The target is a HEAT repeat domain-containing protein from Thermotogae: MEREELINRIVEEKGVEAAPVLLSLLVSEDSETAQICFDALIQMGKDVVPFLIEKMRSEDIDPVSRLYLADLAGEIGDIRAVTHLYELLSKYSDERSQIVIYEALARLGEGEKVVDVLALMLEENYDAELQDQLIMALSNTDSSVAVKALAGFYGNKLADKSAKAFALEGIHSILARRHELKNYLLSLHNGKEIAERLYQWQKEI

The starting design is a 69-residue minibinder: MMTIDEALKRLGIEGEDFKKAKEVAEKKAKKNGITEEELVEKYLKQLPAEKYSLSQVIVIIKVFLPFPN

In silico complex, binder last:
């Protein structure tokens, strides 16, 4: 059986009533099982969010597993999760965990409120894995502040080449959703260079 | 009548995975007040005879059977 066919059958045959079981499996099973449950819950959509919020607030799951729930909340896109994500954020002191929650908040329309912290973190971090996470989170803020931060990172001669390419993709993604920010990009000191790189990338597609 | 053992082997589950899958199926049937035969007939027998991962089988058993767990 194809993985996608299994997911479709879960959604069609069980529907939202399966959400508590799927959430339990998501936080307690291996990565393959968790991913099947994650994708099924996303496909069910906003109707699972009350169950998700209840599970996210539960005391009987580990901190790493709770971040899977934060990621899920961001993917589903229901604003009912926003206040609970801010509450959850206060329970983590490490940047790696906080970035997961910030990205979820950005996907839920909170980008302008979280973008300044994300931009500062990117400026201060030299860890390649954290840089990739921060670039992704900034890309989801749809903010001119993120465009500036990503452009600055792209121009940093000390930054890893693959991370700079990822920053370029992040700017492209923001511009795809907020076309009006193209003029803002062009106003940055390296904005014309970046715009030319994005133009060449599109011609290769 | 297909047994749980036959159903799991038909799905390509072997070794330690077989022990785990069988344990999960037996517990789920007991908790739901159904026989192992009912679990097989309702869900496992109707699956194509092909290789499944343990994760797929666990999801099938735990999600497709009625509540409670």
């Amino acid at each position: 059986m194809e993985r996608e066919e299994l997911i479709n059958r879960i959604v069609e045959e069980k529907g939202v009533e399966a959400a508590p079981v799927l959430l339990s499996l998501l936080v307690s099973e291996d990565s393959e099982t968790a991913q099947i449950c994650f994708d099924a819950l996303i496909q069910m959509g906003k109707d699972v969010v009350p169950f998700l919020i209840e599970k996210m607030r539960s005391e009987d799951i580990d901190p790493v597993s709770r971040l899977y729930l934060a990621d899920l909340a961001g993917e589903i896109g229901d604003i009912r999760a926003v206040t609970h994500l801010y509450e959850l954020l206060s329970k983590y002191s490490d940047e790696r965990s906080q970035i997961v929650i910030y990205e979820a908040l950005a996907r839920l329309g909170e980008g302008e409120k979280v973008v300044d912290v994300l931009a500062l973190m990117l400026e201060e971090n030299y860890d390649a894995e954290l840089q990739d996470q921060l670039i992704m989170a900034l890309s989801n803020t749809d903010s001119s502040v993120a465009v500036k931060a990503l452009a600055g990172f792209y121009g940093n001669k000390l930054a890893d080449k693959s991370a700079k390419a990822f920053a370029l993709e992040g700017i492209h993604s923001i511009l795809a959703r907020r076309h009006e920010l193209k003029n803002y990009l062009l106003s940055l000191h390296n904005g014309k260079e970046i715009a030319e790189r994005l133009y060449q990338w599109q011609k290769e597609i | 009548m297909m047994t749980i053992d036959e159903a799991l082997k038909r799905l390509g589950i072997e070794g330690e995975d077989f022990k785990k899958a069988k344990e999960v199926a037996e517990k789920k049937a007991k908790k739901n007040g159904i026989t192992e035969e009912e679990l097989v007939e309702k869900y496992l027998k109707q699956l194509p005879a092909e290789k499944y991962s343990l994760s797929q089988v666990i999801v099938i058993i735990k999600v497709f059977l009625p509540f409670p767990n």

All structures and binding effects described here are computed, and none has been measured.

The site lies on the target's N-terminal tip and first helices. Target L6, I10, L25 and I36 offer a hydrophobic surface, bordered by R9, E13 and K14 on one stretch and by E29, D30, E32 and T33 on another. The binder engages it mainly through helix 4, whose V59, I60, V63 and F64 supply nonpolar contacts. Binder S53, S55 and K62 meet the acidic border, while binder E50, Y52 and Q56 gather around target M1. Each variant is built on and compared with the best design so far, called the parent.

The first variant changes S to A at position 55 and K to V at position 62, and it is favored by the calculation. Both positions lie in helix 4. A55 gives up the serine's hydrogen bonds to target D30 and T33 but still rests against E32 and T33. V62 keeps the contact with target L25, and the salt bridge to target E29 passes to binder K20. Compact nonpolar side chains appear sufficient here, though neither substitution is tested alone. Both carry forward.

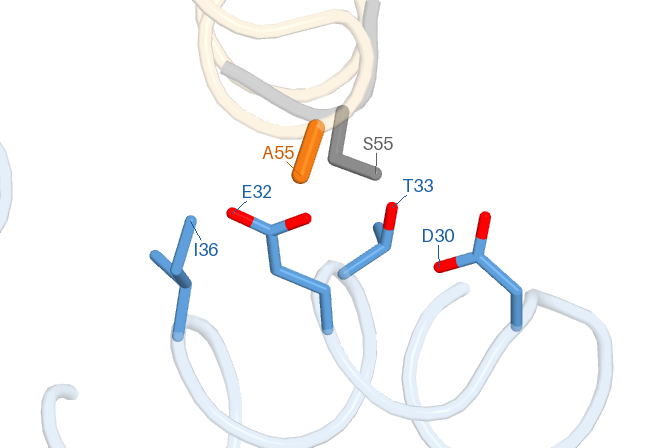
S to A at position 55 beside target D30, E32, T33 and I36, with the old side chain gray, the new one orange and target residues blue. Throughout, dashed lines are the polar contacts of just the one model drawn; some don't hold up in repeat predictions, and the text doesn't count them.

Changing Q to M at position 56, V to M at position 57 and F to L at position 67 is expected to give a much weaker binder. In the parent, Q56 hydrogen-bonds to the backbone of target M1 and lies against L6. Its helix neighbor V57 has no lasting target contact, and loop residue F67 only grazes target K14. The variant cannot be placed reliably on the target, so no new contacts explain the loss, and the parent stands.

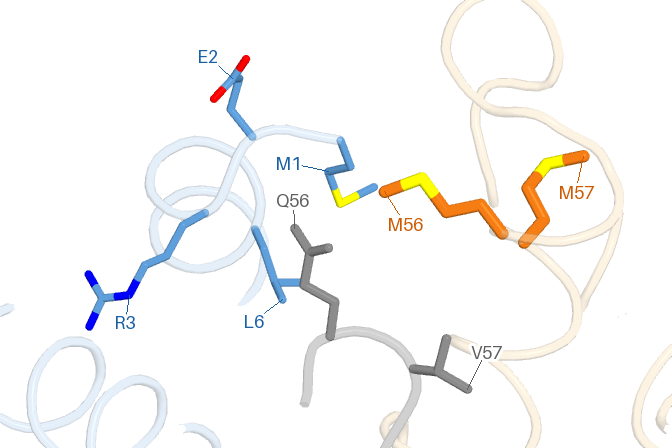
Q to M at position 56 and V to M at position 57, overlaid on the parent's pose near target M1, E2, R3 and L6.

Q to M at position 56 and F to L at position 67, now with L to V at position 65, are strongly disfavored. L65 belongs to helix 4 but does not steadily touch the target. Again no dependable binding mode emerges. The two variants share substitutions, but neither separates those from the accompanying change, and the parent is kept.

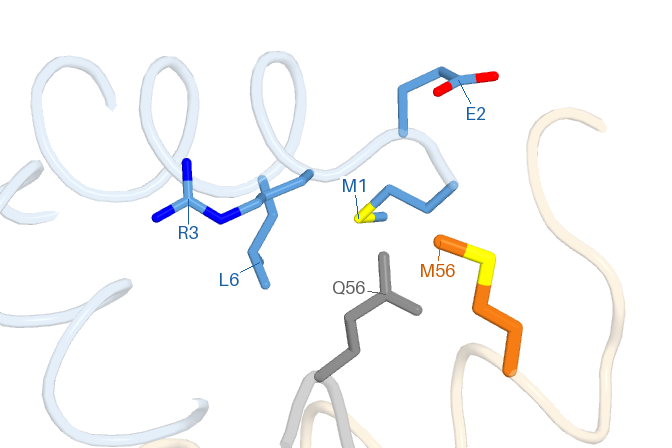
Q to M at position 56, overlaid on the parent's pose near target M1, E2, R3 and L6.

With K to Q at position 28, Q to P at position 46 and S to T at position 53, the design is expected to be a stronger binder. Loop residue S53 only brushes target E32 in the parent, whereas T53 hydrogen-bonds to it and packs against it, plausibly because threonine adds a methyl group while keeping the hydroxyl. Positions 28, in helix 2, and 46, in a loop, stay off the interface, although proline may stiffen that loop. Binder F67 also settles onto target K14, and binder K20 loses its salt bridge. Credit belongs to the whole set, which becomes the parent.

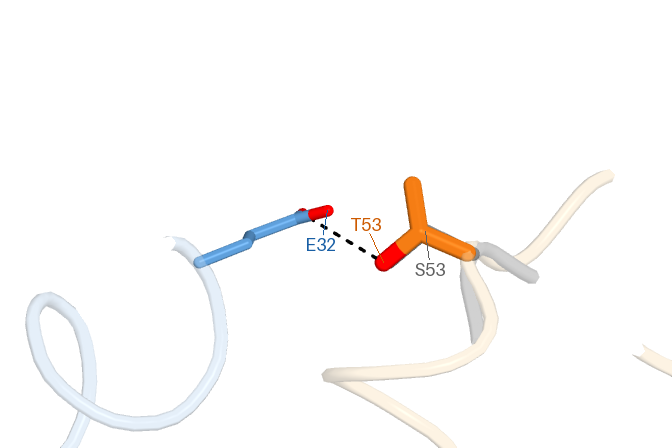
S to T at position 53 beside target E32.

The next variant takes A to V at position 55, V to I at position 59 and V to Q at position 63, and the calculation disfavors it heavily. The parent's V59 touches target L6, I10 and I36, and its V63 touches target I10. No reliable complex is predicted. Extra bulk at 55 and 59 may crowd the helix, or a polar amide at 63 may suit the hydrophobic surface poorly. None is retained.

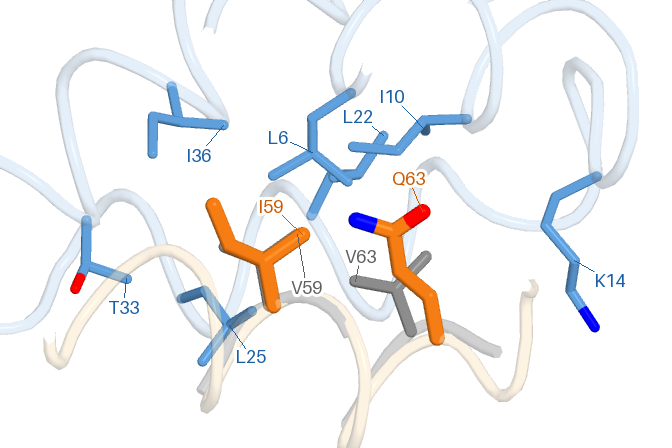
V to I at position 59 and V to Q at position 63, overlaid on the parent's pose near target L6, I10, K14, L22, L25, T33 and I36.

Combining Q to M at position 56, P to T at position 66 and F to L at position 67 gives a variant that the calculation favors. M56 trades the glutamine's hydrogen bond for packing against target M1, R3 and L6, which suits a flexible nonpolar chain. At the end of helix 4, T66 reaches target V21, where proline had no steady contact. F67 lay across target K14, E17, A18 and V21; L67 keeps K14 and A18 and hydrogen-bonds to K14 through its own backbone. Some packing is lost, by binder T53 on target E32, binder V59 on target I10 and binder F64 on target E13.

The same M56 and L67 appeared in strongly disfavored variants, so their effect seems to depend on context, perhaps on removal of P66 or on the newer parent. All three substitutions carry forward.

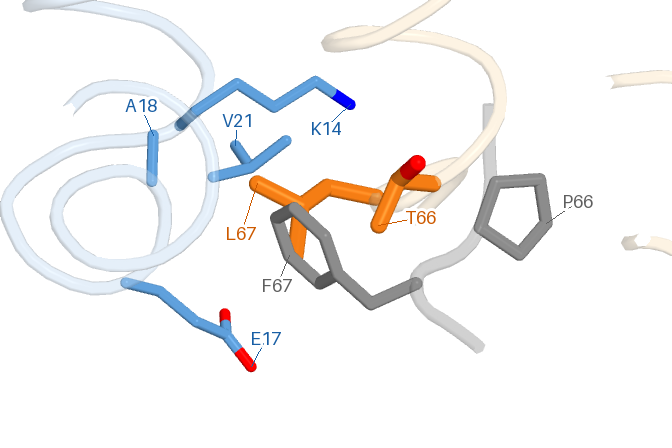
F to L at position 67 and P to T at position 66 near target K14, E17, A18 and V21, with the old binder laid onto the new pose.

Substituting D to E at position 5, I to L at position 13 and E to K at position 23 leaves predicted binding essentially unchanged. These residues, in helix 1, a loop and helix 2, have no steady target contact before or after. Binder F64 regains target E13 without evident benefit, and the parent stays.

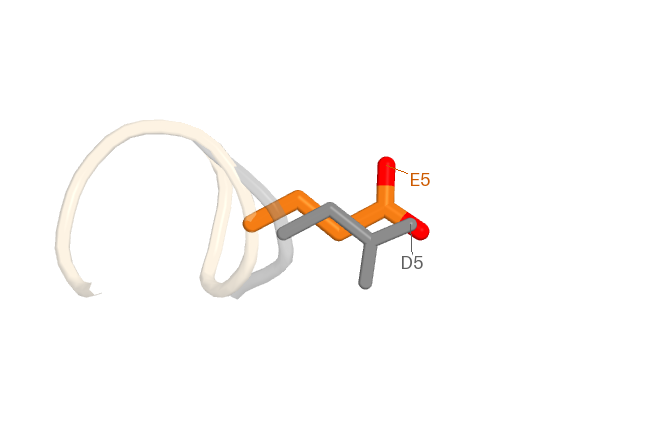
D to E at position 5, with no target residue close enough to draw.

P to I at position 48, E to F at position 50 and F to Q at position 64 together are expected to weaken binding greatly. The parent's loop residue E50 hydrogen-bonds to the backbone of target M1, and its F64 covers target R9, I10 and K14, while P48 makes no steady contact. The variant has no trustworthy pose and is dropped. A phenyl side chain cannot make that hydrogen bond and glutamine offers less nonpolar surface, so either could contribute.

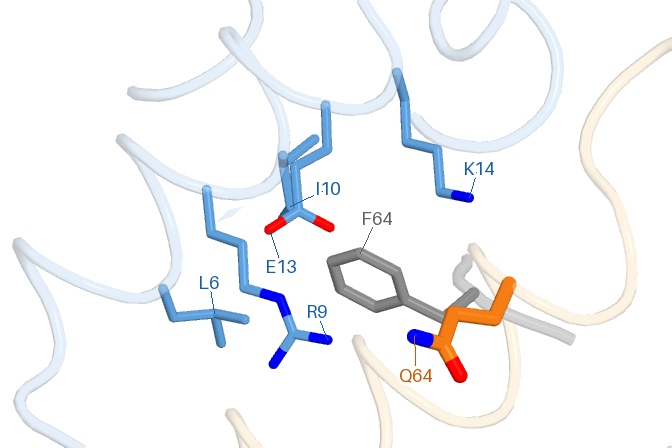
F to Q at position 64, overlaid on the parent's pose near target L6, R9, I10, E13 and K14.

A variant with E to W at position 50 and L to R at position 67 is strongly disfavored. It alters the loop contacts with target M1 and with target K14 and A18, and finds no reliable placement. Loss of the glutamate may matter, as may a positive charge beside target K14. The parent remains.

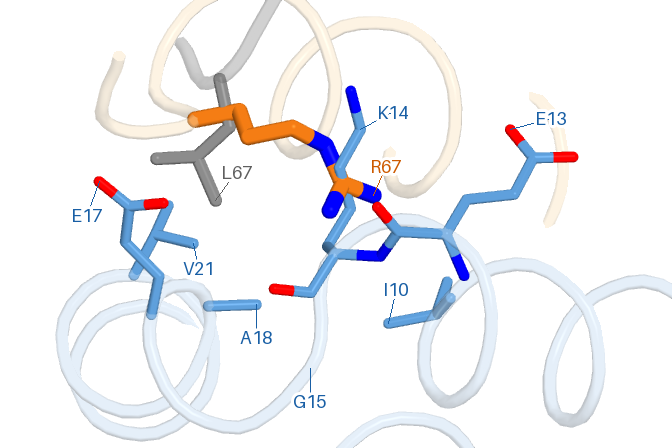
L to R at position 67, overlaid on the parent's pose near target I10, E13, K14, G15, E17, A18 and V21.

Changing M to R at position 56 and F to Y at position 64 is expected to make a far weaker binder. No convincing complex forms in the calculation, and the variant is set aside. Arginine would bring positive charge to where methionine packs against target M1, R3 and L6, and tyrosine would add a hydroxyl near target I10. Either mismatch is only an inference.

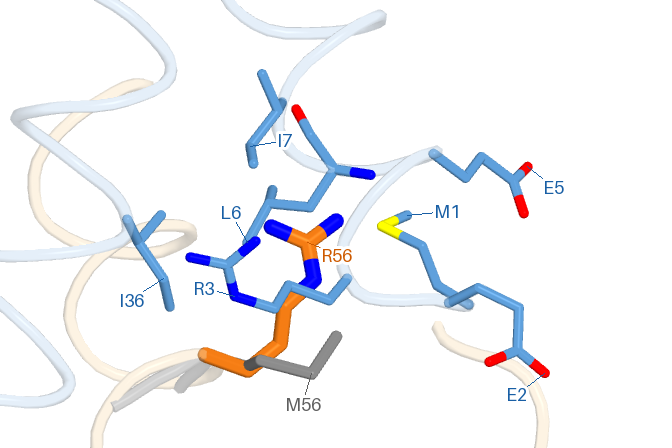
M to R at position 56, overlaid on the parent's pose near target M1, E2, R3, E5, L6, I7 and I36.

Pairing E to F at position 50 with V to W at position 59 is heavily disfavored. The parent's V59 fits against target L6 and I36, where an indole ring is probably too large. However, E50 is replaced too, and without a dependable pose the effects cannot be separated. Neither is kept.

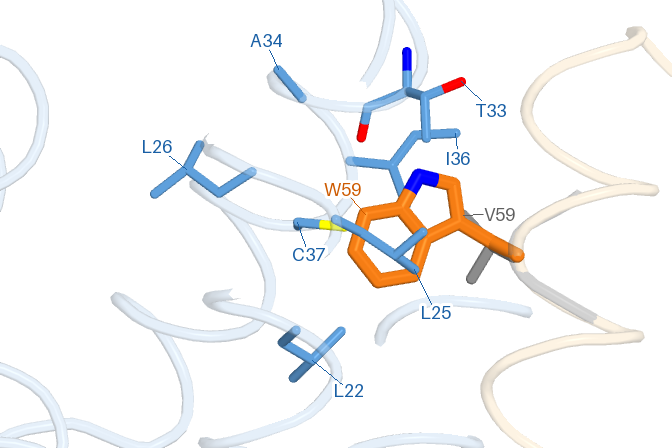
V to W at position 59, overlaid on the parent's pose near target L22, L25, L26, T33, A34, I36 and C37.

With A to S at position 55 and M to E at position 56, the design is expected to be a weaker binder. S55 keeps the alanine's packing and adds hydrogen bonding to target T33, including its backbone. E56 holds target L6 but loses M1 and R3, and forms no salt bridge with that arginine. The added polar contacts apparently fail to repay the lost methionine packing, so the parent stands.

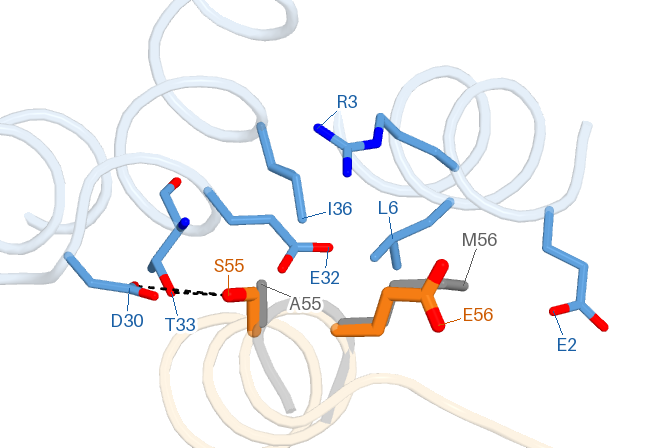
M to E at position 56 and A to S at position 55 beside target E2, R3, L6, D30, E32, T33 and I36.

A to F at position 55, M to H at position 56 and F to I at position 64 are disfavored by a wide margin. The variant cannot be positioned with confidence and is discarded. A ring may not fit where alanine meets target E32 and T33, and histidine and isoleucine may not reproduce the parent's packing around target L6 and I10.

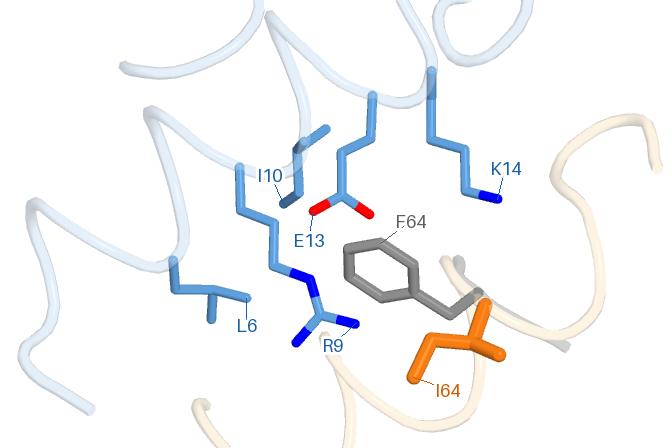
F to I at position 64, overlaid on the parent's pose near target L6, R9, I10, E13 and K14.

Another variant changes L to F at position 47, A to M at position 55 and F to Y at position 64, and the calculation disfavors it. Loop residue F47 reaches target R9, M55 extends to target D30, and Y64 hydrogen-bonds to target E13, keeping K14 but leaving R9 and I10. Binder P46 and P48 also gain contacts. Meanwhile binder V59 loses target L6, binder V63 loses target I10, and binder E50 approaches the like-charged target E5. Gains at the rim seem not to offset these costs, and the parent is retained.

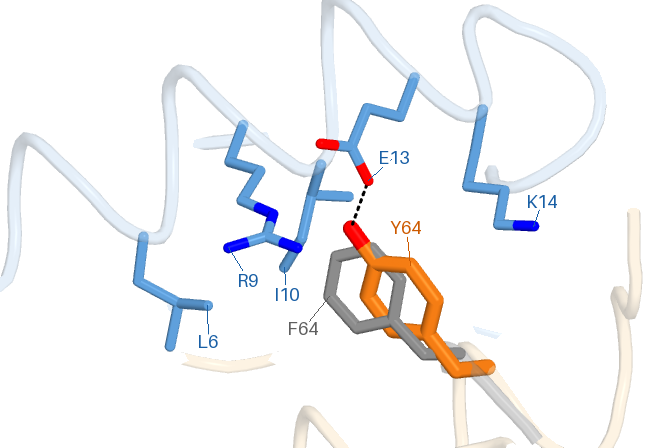
F to Y at position 64 beside target L6, R9, I10, E13 and K14.

Taking A to R at position 55, V to L at position 59 and V to E at position 63 is expected to yield a much weaker binder. No reliable pose is found, and nothing carries forward. The parent's V63 sits against target I10 and V21, where burying a carboxylate would probably be costly, though the larger residues at 55 and 59 may also interfere.

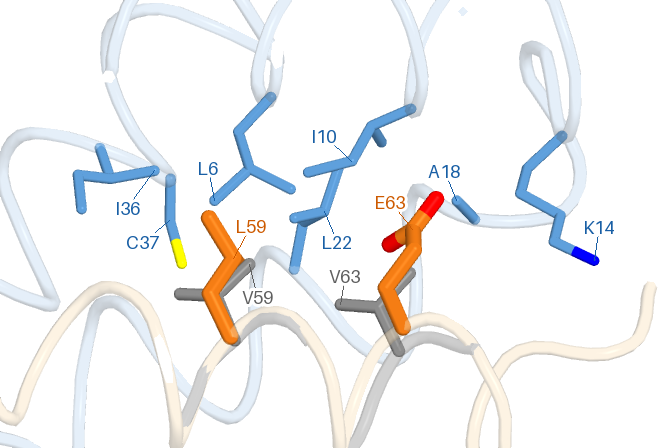
V to L at position 59 and V to E at position 63, overlaid on the parent's pose near target L6, I10, K14, A18, L22, I36 and C37.

V to I at position 62, F to R at position 64 and T to I at position 66 come out about level with the parent in the calculation. I62 still contacts target L25, but R64 only skims target K14, and I66 leaves target V21 to graze E13. Binder V63 shifts from target I10 to K14 and L22, and binder T53 regains packing on target E32, while binder M56 and V59 lose target R3 and L6 respectively. This rearrangement may compensate for the missing ring, so F64 is not indispensable. The parent is unchanged.

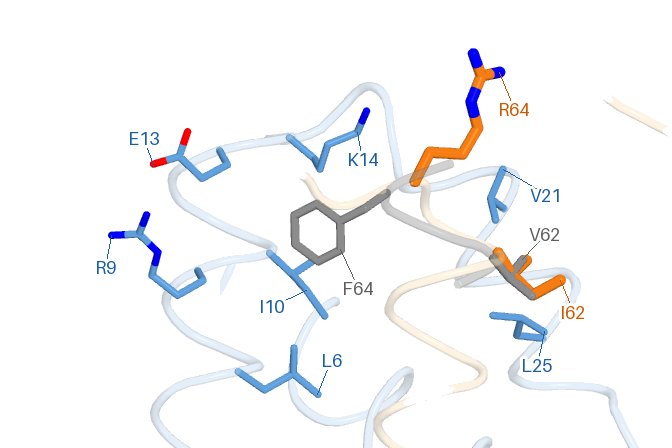
F to R at position 64 and V to I at position 62 beside target L6, R9, I10, E13, K14, V21 and L25.

Changing D to E at position 5, K to E at position 27 and L to V at position 65 is favored by the calculation. These positions, in helices 1, 2 and 4, make no steady target contact in either design, so the contacts do not explain the gain. All three are kept.

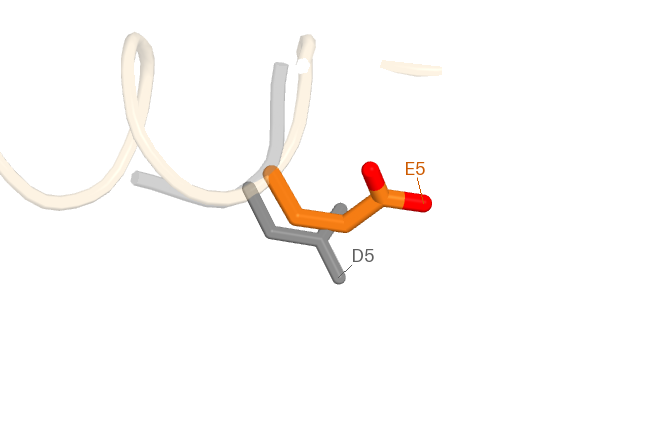
D to E at position 5, with no target residue near enough to be shown.

This last variant is the best overall and is expected to be a far stronger binder than the starting design: MMTIEEALKRLGIEGEDFKKAKEVAEEQAKKNGITEEELVEKYLKPLPAEKYTLAMVIVIIVVFVTLPN

Its interface is predicted with confidence, and it differs from the start by carrying E5, E27, Q28, P46, T53, A55, M56, V62, V65, T66 and L67.

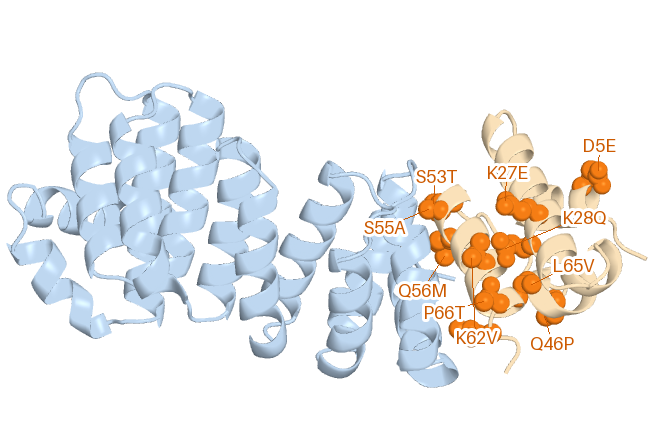
The whole final complex, with the target pale blue, the binder pale orange and side chains that differ from the start as orange spheres.

Against this target, the predictions favor a largely nonpolar face on helix 4. Binder V59, I60 and V63 cover target L6, I10 and I36, and valine or possibly isoleucine at 62 meets target L25. At one end, they favor a small alanine at 55 against target E32 and T33, a flexible methionine at 56 against target M1, R3 and L6, and binder E50 and Y52 holding target M1. At the other, they favor threonine at 66 on target V21 together with leucine at 67 on target K14 and A18. Phenylalanine at 64 covers target I10 and K14, although arginine is tolerated in one combination.

The calculation disfavors variants with larger residues at 55 or 59, charge at 56, polar residues at 63, aromatics at 50 or arginine at 67, and extra hydrogen bonds at the rim do not appear to replace lost hydrophobic packing. Every substitution was tried alongside others, so each of these preferences may depend on its neighbors.